Redesigning a minibinder against a lysine-rich face of NIS_1507

A lysine stood where a short loop ran into a helix, offering a binder both a positive charge and a long hydrocarbon stem. It belonged to a cluster of lysines on the target, the UPF0235 protein NIS_1507 from Campylobacterota.

Target sequence: MWYKIEDDQVHMFIKAQPNASKNKIAGILGDSLKIAIKAPAVEGAANKELVKFLSKTFKVAKSDIVFASGETSKRKHIVMPYNKKIDDFIKELTQ

The starting design was a minibinder of 91 residues: QLTEDEIWDIYVDVEDRLYDEFGVTPAQERRLSRFLKRLYDIIIRRGRDAYGITDAAALEALLRQQFERFFNELLANGDDADEDALLRELQ

The two are predicted to dock like this:
Amino acid sequence: MWYKIEDDQVHMFIKAQPNASKNKIAGILGDSLKIAIKAPAVEGAANKELVKFLSKTFKVAKSDIVFASGETSKRKHIVMPYNKKIDDFIKELTQ
Amino acid sequence: QLTEDEIWDIYVDVEDRLYDEFGVTPAQERRLSRFLKRLYDIIIRRGRDAYGITDAAALEALLRQQFERFFNELLANGDDADEDALLRELQ
Repeated sequence: MWYKIEDDQVHMFIKAQPNASKNKIAGILGDSLKIAIKAPAVEGAANKELVKFLSKTFKVAKSDIVFASGETSKRKHIVMPYNKKIDDFIKELTQ
Repeated sequence: QLTEDEIWDIYVDVEDRLYDEFGVTPAQERRLSRFLKRLYDIIIRRGRDAYGITDAAALEALLRQQFERFFNELLANGDDADEDALLRELQ
């Protein structure tokens, strides 16, 4: 499962795809949400841009977006507060 | 007129630019990020008209001004910098 909700937080398992022309949620691949990231494939740059993209997309402060694991891997475990924008996104994507 | 979502997007973008411009440390960034989020919440709660926010430039100017105030407090006082005092002045 690409997400789980626990203790008013959402856990997302994100496969970041750097070197994209724009930031975009590209869909579900297996147990991960694919996200294209407009940043070079340098790990600090891609992570920073991913956090900024999530912050804008889900209206979550960047300081509340936490890497539980995967800062150095392609499949990242991200934790952030669960909110209405996230709820709407999950429902739209999963029906 | 700026929507709440447009104000959020501008705040996120301005935050990044200010961190880079001022060369903030990770410890300073944690304090500044909390301060700016609380400022955003105040702006939404009291309304943009209370702060003269007529467009993106006015919002960016306000965010920069308050960022600079708290950053200077951090430089002067370190962990003792008082973000609550600054935010109370805006309410």

That lysine was K62. Ahead of it in the target lay the loop of K59, V60 and A61, and before that a helix bearing K48, K52, S55 and K56. The binder met this face mainly with its first helix, where acidic side chains surrounded W8 and V12, while its second helix reached the loop through K37 and Y40. All structures and shifts in binding here came from computation, not experiment. Each trial made one mutation in the template, meaning the best design up to that point.

Trial 1. V12D, in the binder's first helix, sent computed binding sharply down. The valine had rested against target K56 and K62, and with aspartate there the binder could no longer be placed reliably on the target. An acid might seem a natural partner for lysines, but this position probably faced their nonpolar stems rather than their charged tips.

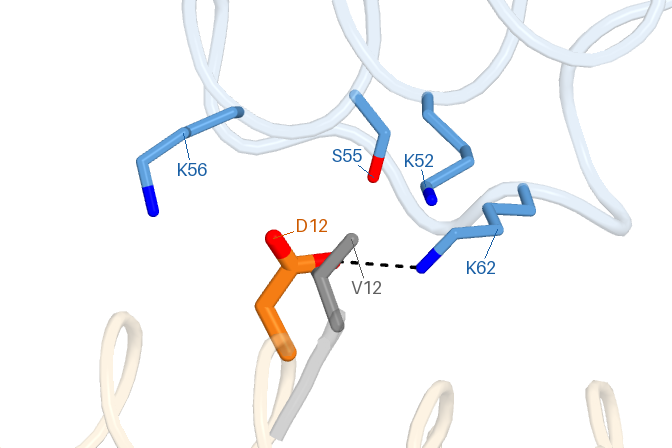
V12D, with the old side chain in gray, the new one in orange, and target K52, S55, K56 and K62 in blue. These views use one predicted model apiece and draw its polar contacts as dashes; some don't hold up in repeat predictions, and the text doesn't count them.

Trial 2. With K37M in the second helix, computed binding went down a long way. The binder's lysine had lain against A61 in the target loop, whereas methionine only grazed it. Some packing was evidently lost, although so small a difference hardly explained the size of the drop.

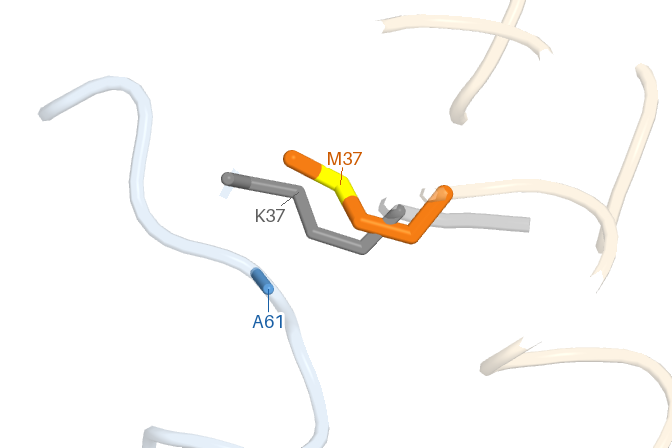
K37M beside target A61.

Trial 3. E4M, near the start of the first helix, brought computed binding down. The glutamate had packed against target K59 and formed a salt bridge with it, while the uncharged methionine made only glancing contact. A new hydrogen bond from the backbone of binder V12 to target K62 apparently did not compensate.

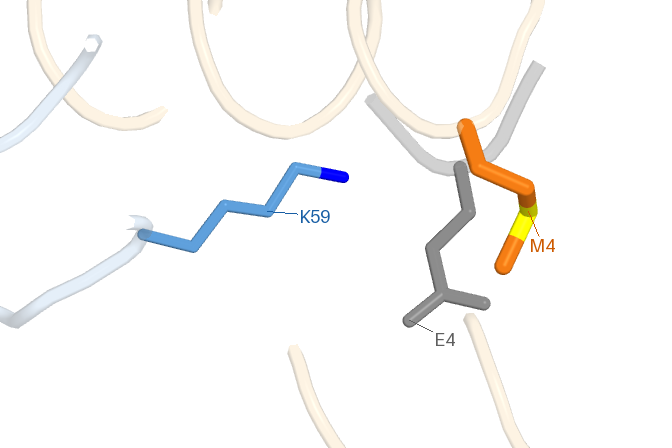
E4M beside target K59.

Trial 4. Computed binding fell steeply with D16N, farther along the first helix. Aspartate had formed salt bridges with target K52 and K62; asparagine, similar in shape but neutral, made only a hydrogen bond to K62. Binder E15 also lost its salt bridge to K62, and D9 its packing on target K56. The second helix gained a salt bridge from E29 to target K62 and a hydrogen bond from S33 to target S63, seemingly a poor exchange.

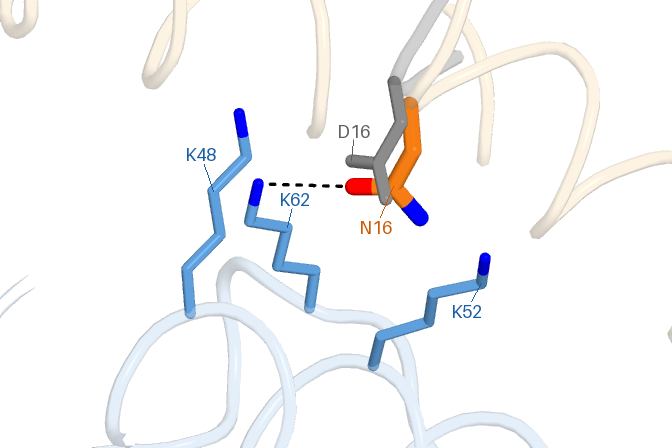
D16N with target K48, K52 and K62.

Trial 5. Y11V, in the first helix, raised computed binding and was carried forward in the new template. The tyrosine had only brushed target A61, and valine made no lasting contact at all, so the benefit looked indirect. Binder W8 now packed against target K56, R30 leaned on target S63, and S33 hydrogen-bonded to the backbone of target K62. Meanwhile, binder E4 let go of target K59, and D20 lost its salt bridge to target K48. Removing the bulky ring may have let the helices settle differently on the site.

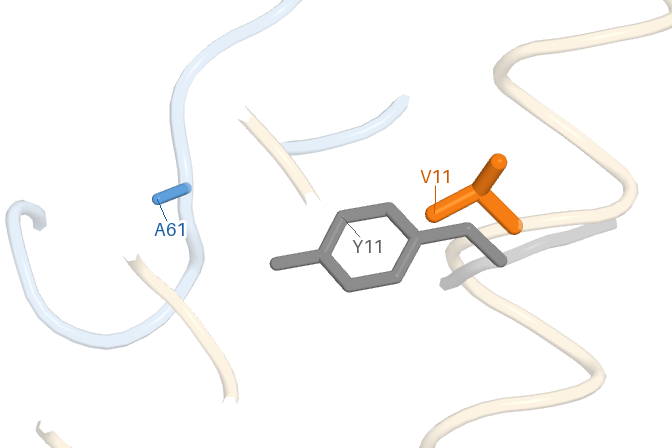
Y11V beside target A61.

Trial 6. D16N, repeated on the template carrying V11, drove computed binding far down. The salt bridges to target K52 and K62 again gave way to a hydrogen bond with K62. Binder E29 paired with that lysine, but V12 and E15 both lost their hold on it. In either background, the neutral amide seemed to unsettle its neighbours as well as giving up its own ion pairs.

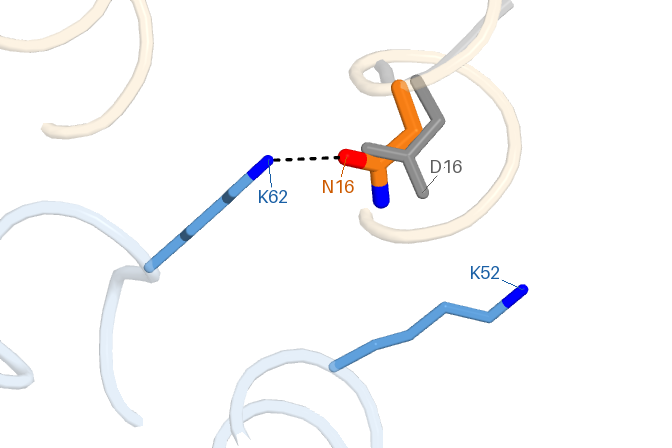
D16N with target K52 and K62.

Trial 7. After E15N, at the adjacent position, computed binding dropped heavily. Glutamate had lain along target K62 and paired with its charge, while the shorter, neutral asparagine found no steady partner. Binder V12 also came away from K62, and Y40 stopped packing on target K59. Both reach and charge may have mattered here.

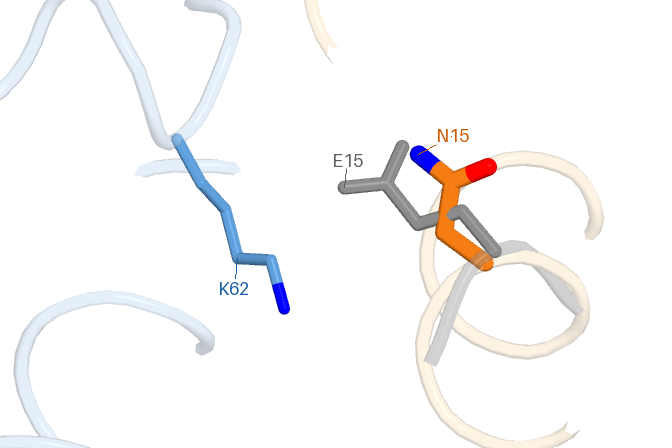
E15N beside target K62.

Trial 8. E15W put a large aromatic ring at the same position, and computed binding went far down. Tryptophan kept neither the packing nor the salt bridge with target K62, and packing was also lost between binder W8 and target A61 and between binder V12 and target K62. Bulk appeared no better than an amide at replacing the acid in this template.

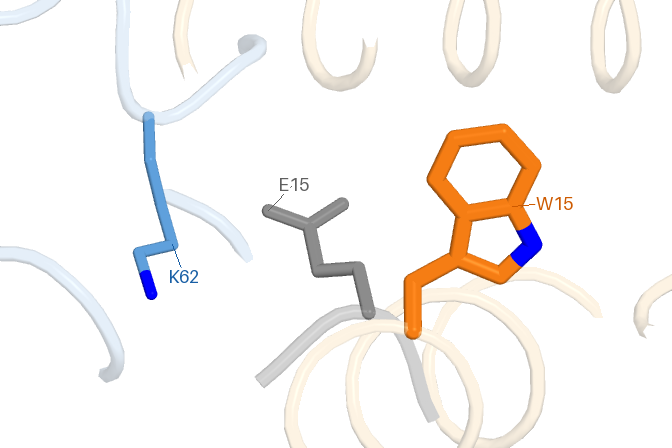
E15W beside target K62.

Trial 9. W8I, in the first helix, cut computed binding severely. The tryptophan had spread across target S55, K56, K59 and A61, where the helix gave way to the loop, and had hydrogen-bonded to the backbone of S55. With isoleucine, no dependable model of the complex emerged. Hydrophobicity alone was presumably not enough without the broad indole ring and its NH donor.

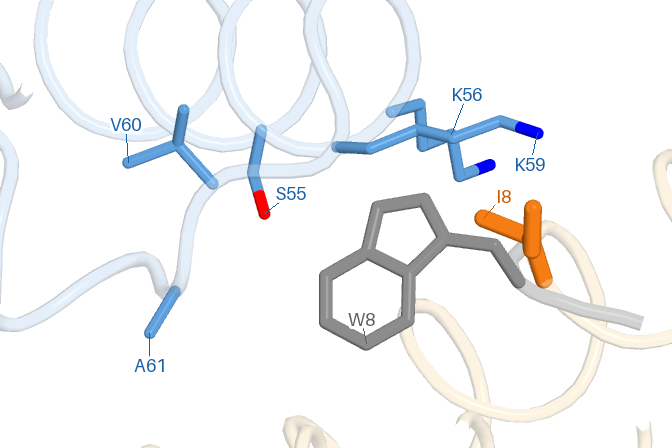
W8I with target S55, K56, K59, V60 and A61.

Trial 10. Computed binding plunged with W8R. In place of the tryptophan's packing and backbone hydrogen bond, there was no well-defined bound arrangement to inspect. Arginine is long and can donate hydrogen bonds, but it lacks the indole's wide nonpolar face, and its positive charge was probably unwelcome among the target's lysines.

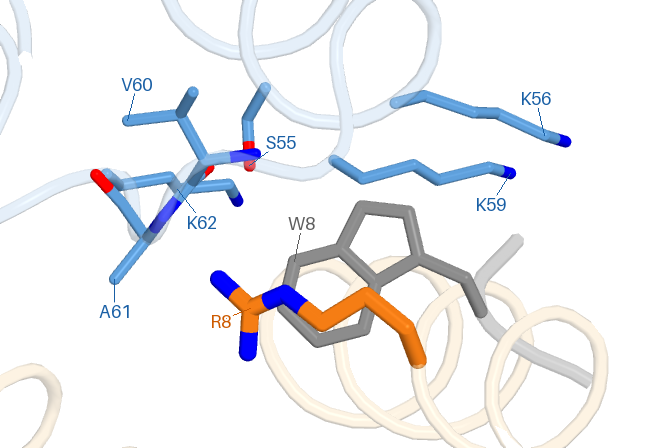
W8R with target S55, K56 and K59 through K62.

Trial 11. With D16F, computed binding went up, and the mutation joined Y11V in the template. Phenylalanine traded the salt bridges to target K52 and K62 for packing against K48, K52 and K62, most likely along their hydrocarbon stems. Binder D20 regained its salt bridge to target K48, E29 packed against K62, and V12 shifted from K62 to target S55. Binder E15 lost its packing and salt bridge with K62, so these were not needed in every background. The result also put D16N in perspective: the charge at binder position 16 could apparently be surrendered for substantial packing, which asparagine had not supplied.

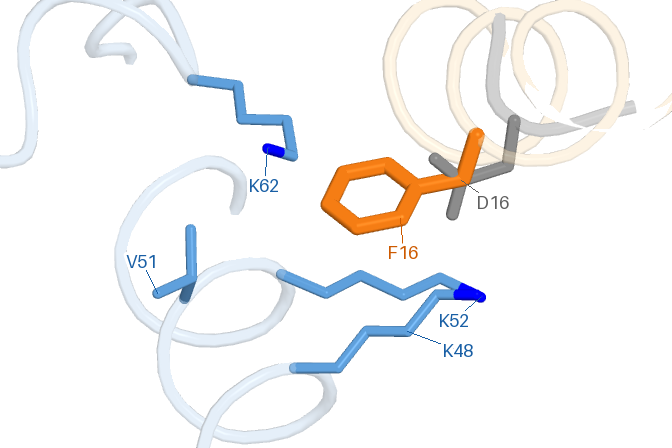
D16F with target K48, V51, K52 and K62.

Trial 12. V12Q, made on the template with V11 and F16, pulled computed binding down sharply. Valine had been sitting against target S55 and K56, and glutamine left the binder without a convincing position on the site. Since glutamine is neutral, the trouble at this position seemed to extend beyond charge to polarity or shape.

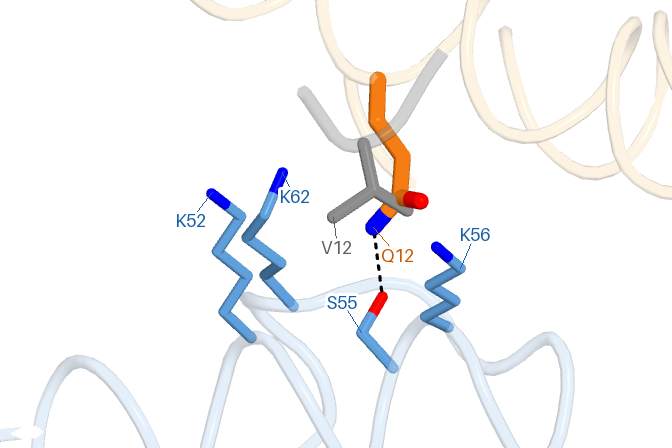
V12Q with target K52, S55, K56 and K62.

Trial 13. D13A, next along the first helix, produced a large fall in computed binding. The aspartate had formed salt bridges with target K52 and K56, a helical turn apart, and with alanine the placement of the whole binder became uncertain. With the acid at binder position 16 gone, D13 may have been the main counter-charge for that stretch of the target.

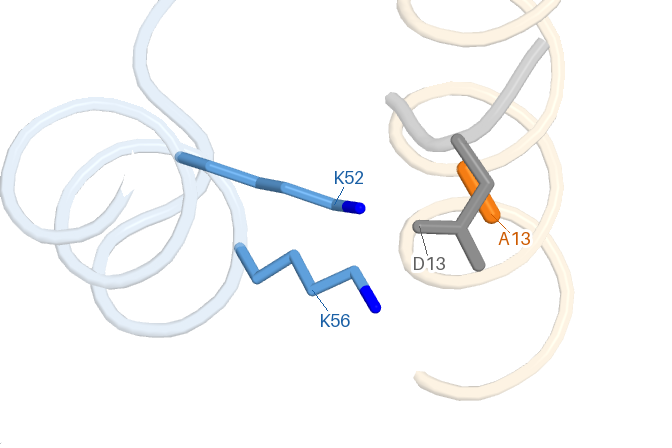
D13A with target K52 and K56.

Trial 14. Computed binding went steeply down with V12Y. Where valine had fitted against target S55 and K56, tyrosine yielded no trustworthy complex, perhaps because its ring was too large for the space. Together with aspartate and glutamine, it suggested a position suited to a compact, nonpolar side chain.

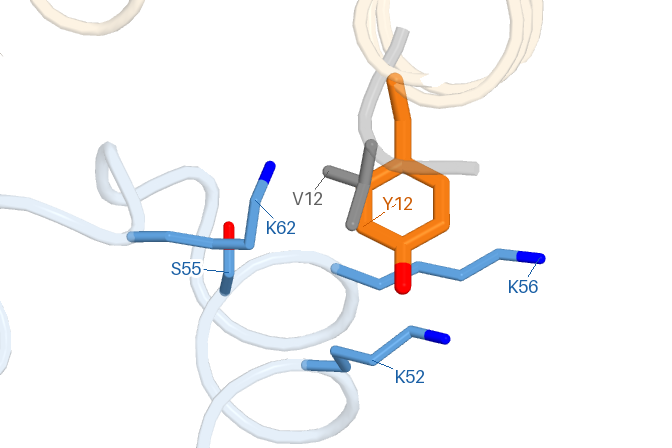
V12Y with target K52, S55, K56 and K62.

Trial 15. R34L, in the second helix, left computed binding about level, and the template kept its arginine. That side chain had only skimmed target S63, and leucine made similarly faint contact with target A61, S63 and D64. The position was probably too peripheral for the loss of a positive charge to register.

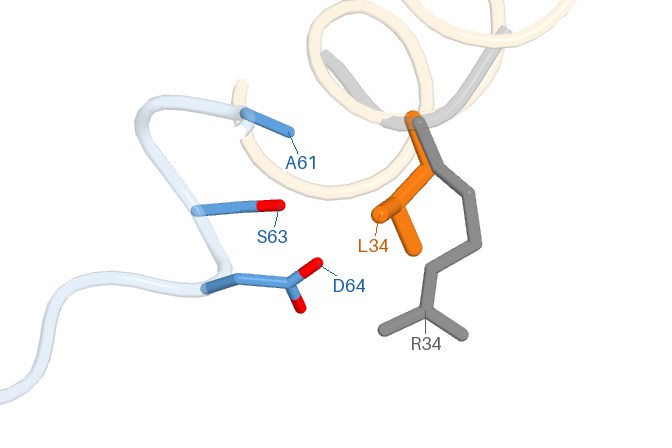
R34L with target A61, S63 and D64.

Trial 16. With D9E in the first helix, computed binding was essentially unchanged, so the mutation was not kept. Aspartate and glutamate both packed against target K56. The charge was the same, and the extra methylene appeared to be accommodated without adding anything.

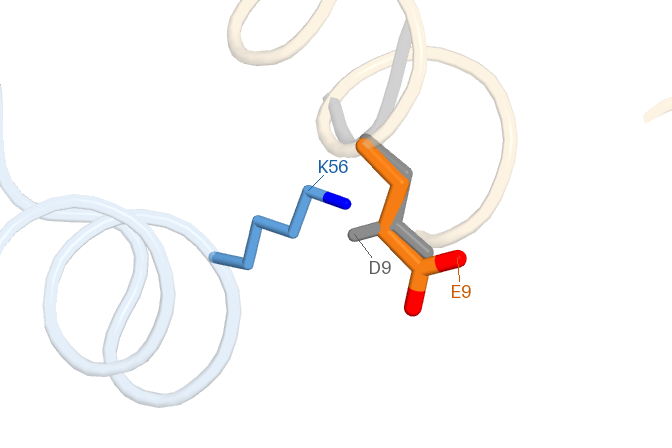
D9E beside target K56.

The best design overall was the one from trial 11, carrying Y11V and D16F. Its computed binding was far above that of the starting design, and its interface was modelled with confidence.

Final sequence: QLTEDEIWDIVVDVEFRLYDEFGVTPAQERRLSRFLKRLYDIIIRRGRDAYGITDAAALEALLRQQFERFFNELLANGDDADEDALLRELQ

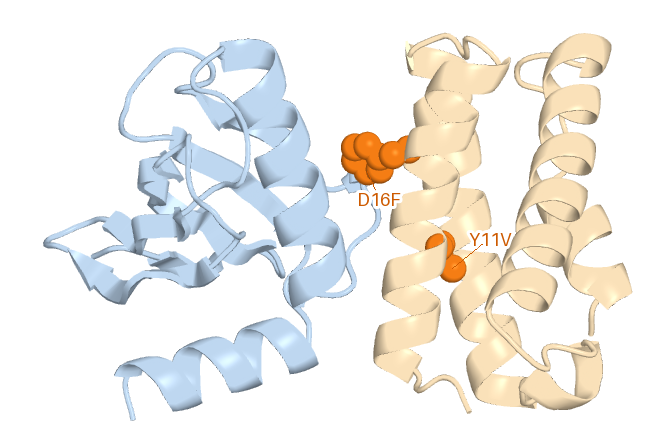
The whole final complex, with the target in pale blue, the binder in pale orange, and the side chains changed by Y11V and D16F as orange spheres.

The predictions favored a binder that used both parts of the target's lysines, laying nonpolar side chains against the stems and acids near the tips. The first helix carried the core of the interface. Position 8 called for tryptophan, which covered target K56 and the K59 to A61 loop and hydrogen-bonded to the S55 backbone. Position 12 did best with a compact valine, and position 16 with phenylalanine among target K48, K52 and K62. At position 11, just off the interface, valine was preferred to tyrosine.

Around that core, the predictions favored keeping binder D13 paired with target K52 and K56, binder K37 against target A61, and the glutamates at binder positions 4 and 15, although those were tested only in earlier templates. Other contacts in the final model were never probed by mutation: binder D5 with target K59 and K85, D20 with target K48, Y19 and E29 with target K62, R30 and S33 around target S63, and Y40 with target K59. Binder positions 9 and 34 each tolerated the one substitution tried. The changes to avoid, on these predictions, were an aliphatic or basic replacement for W8, a polar or bulky residue at position 12, and the removal of a salt-bridging acid with no new packing to take its place.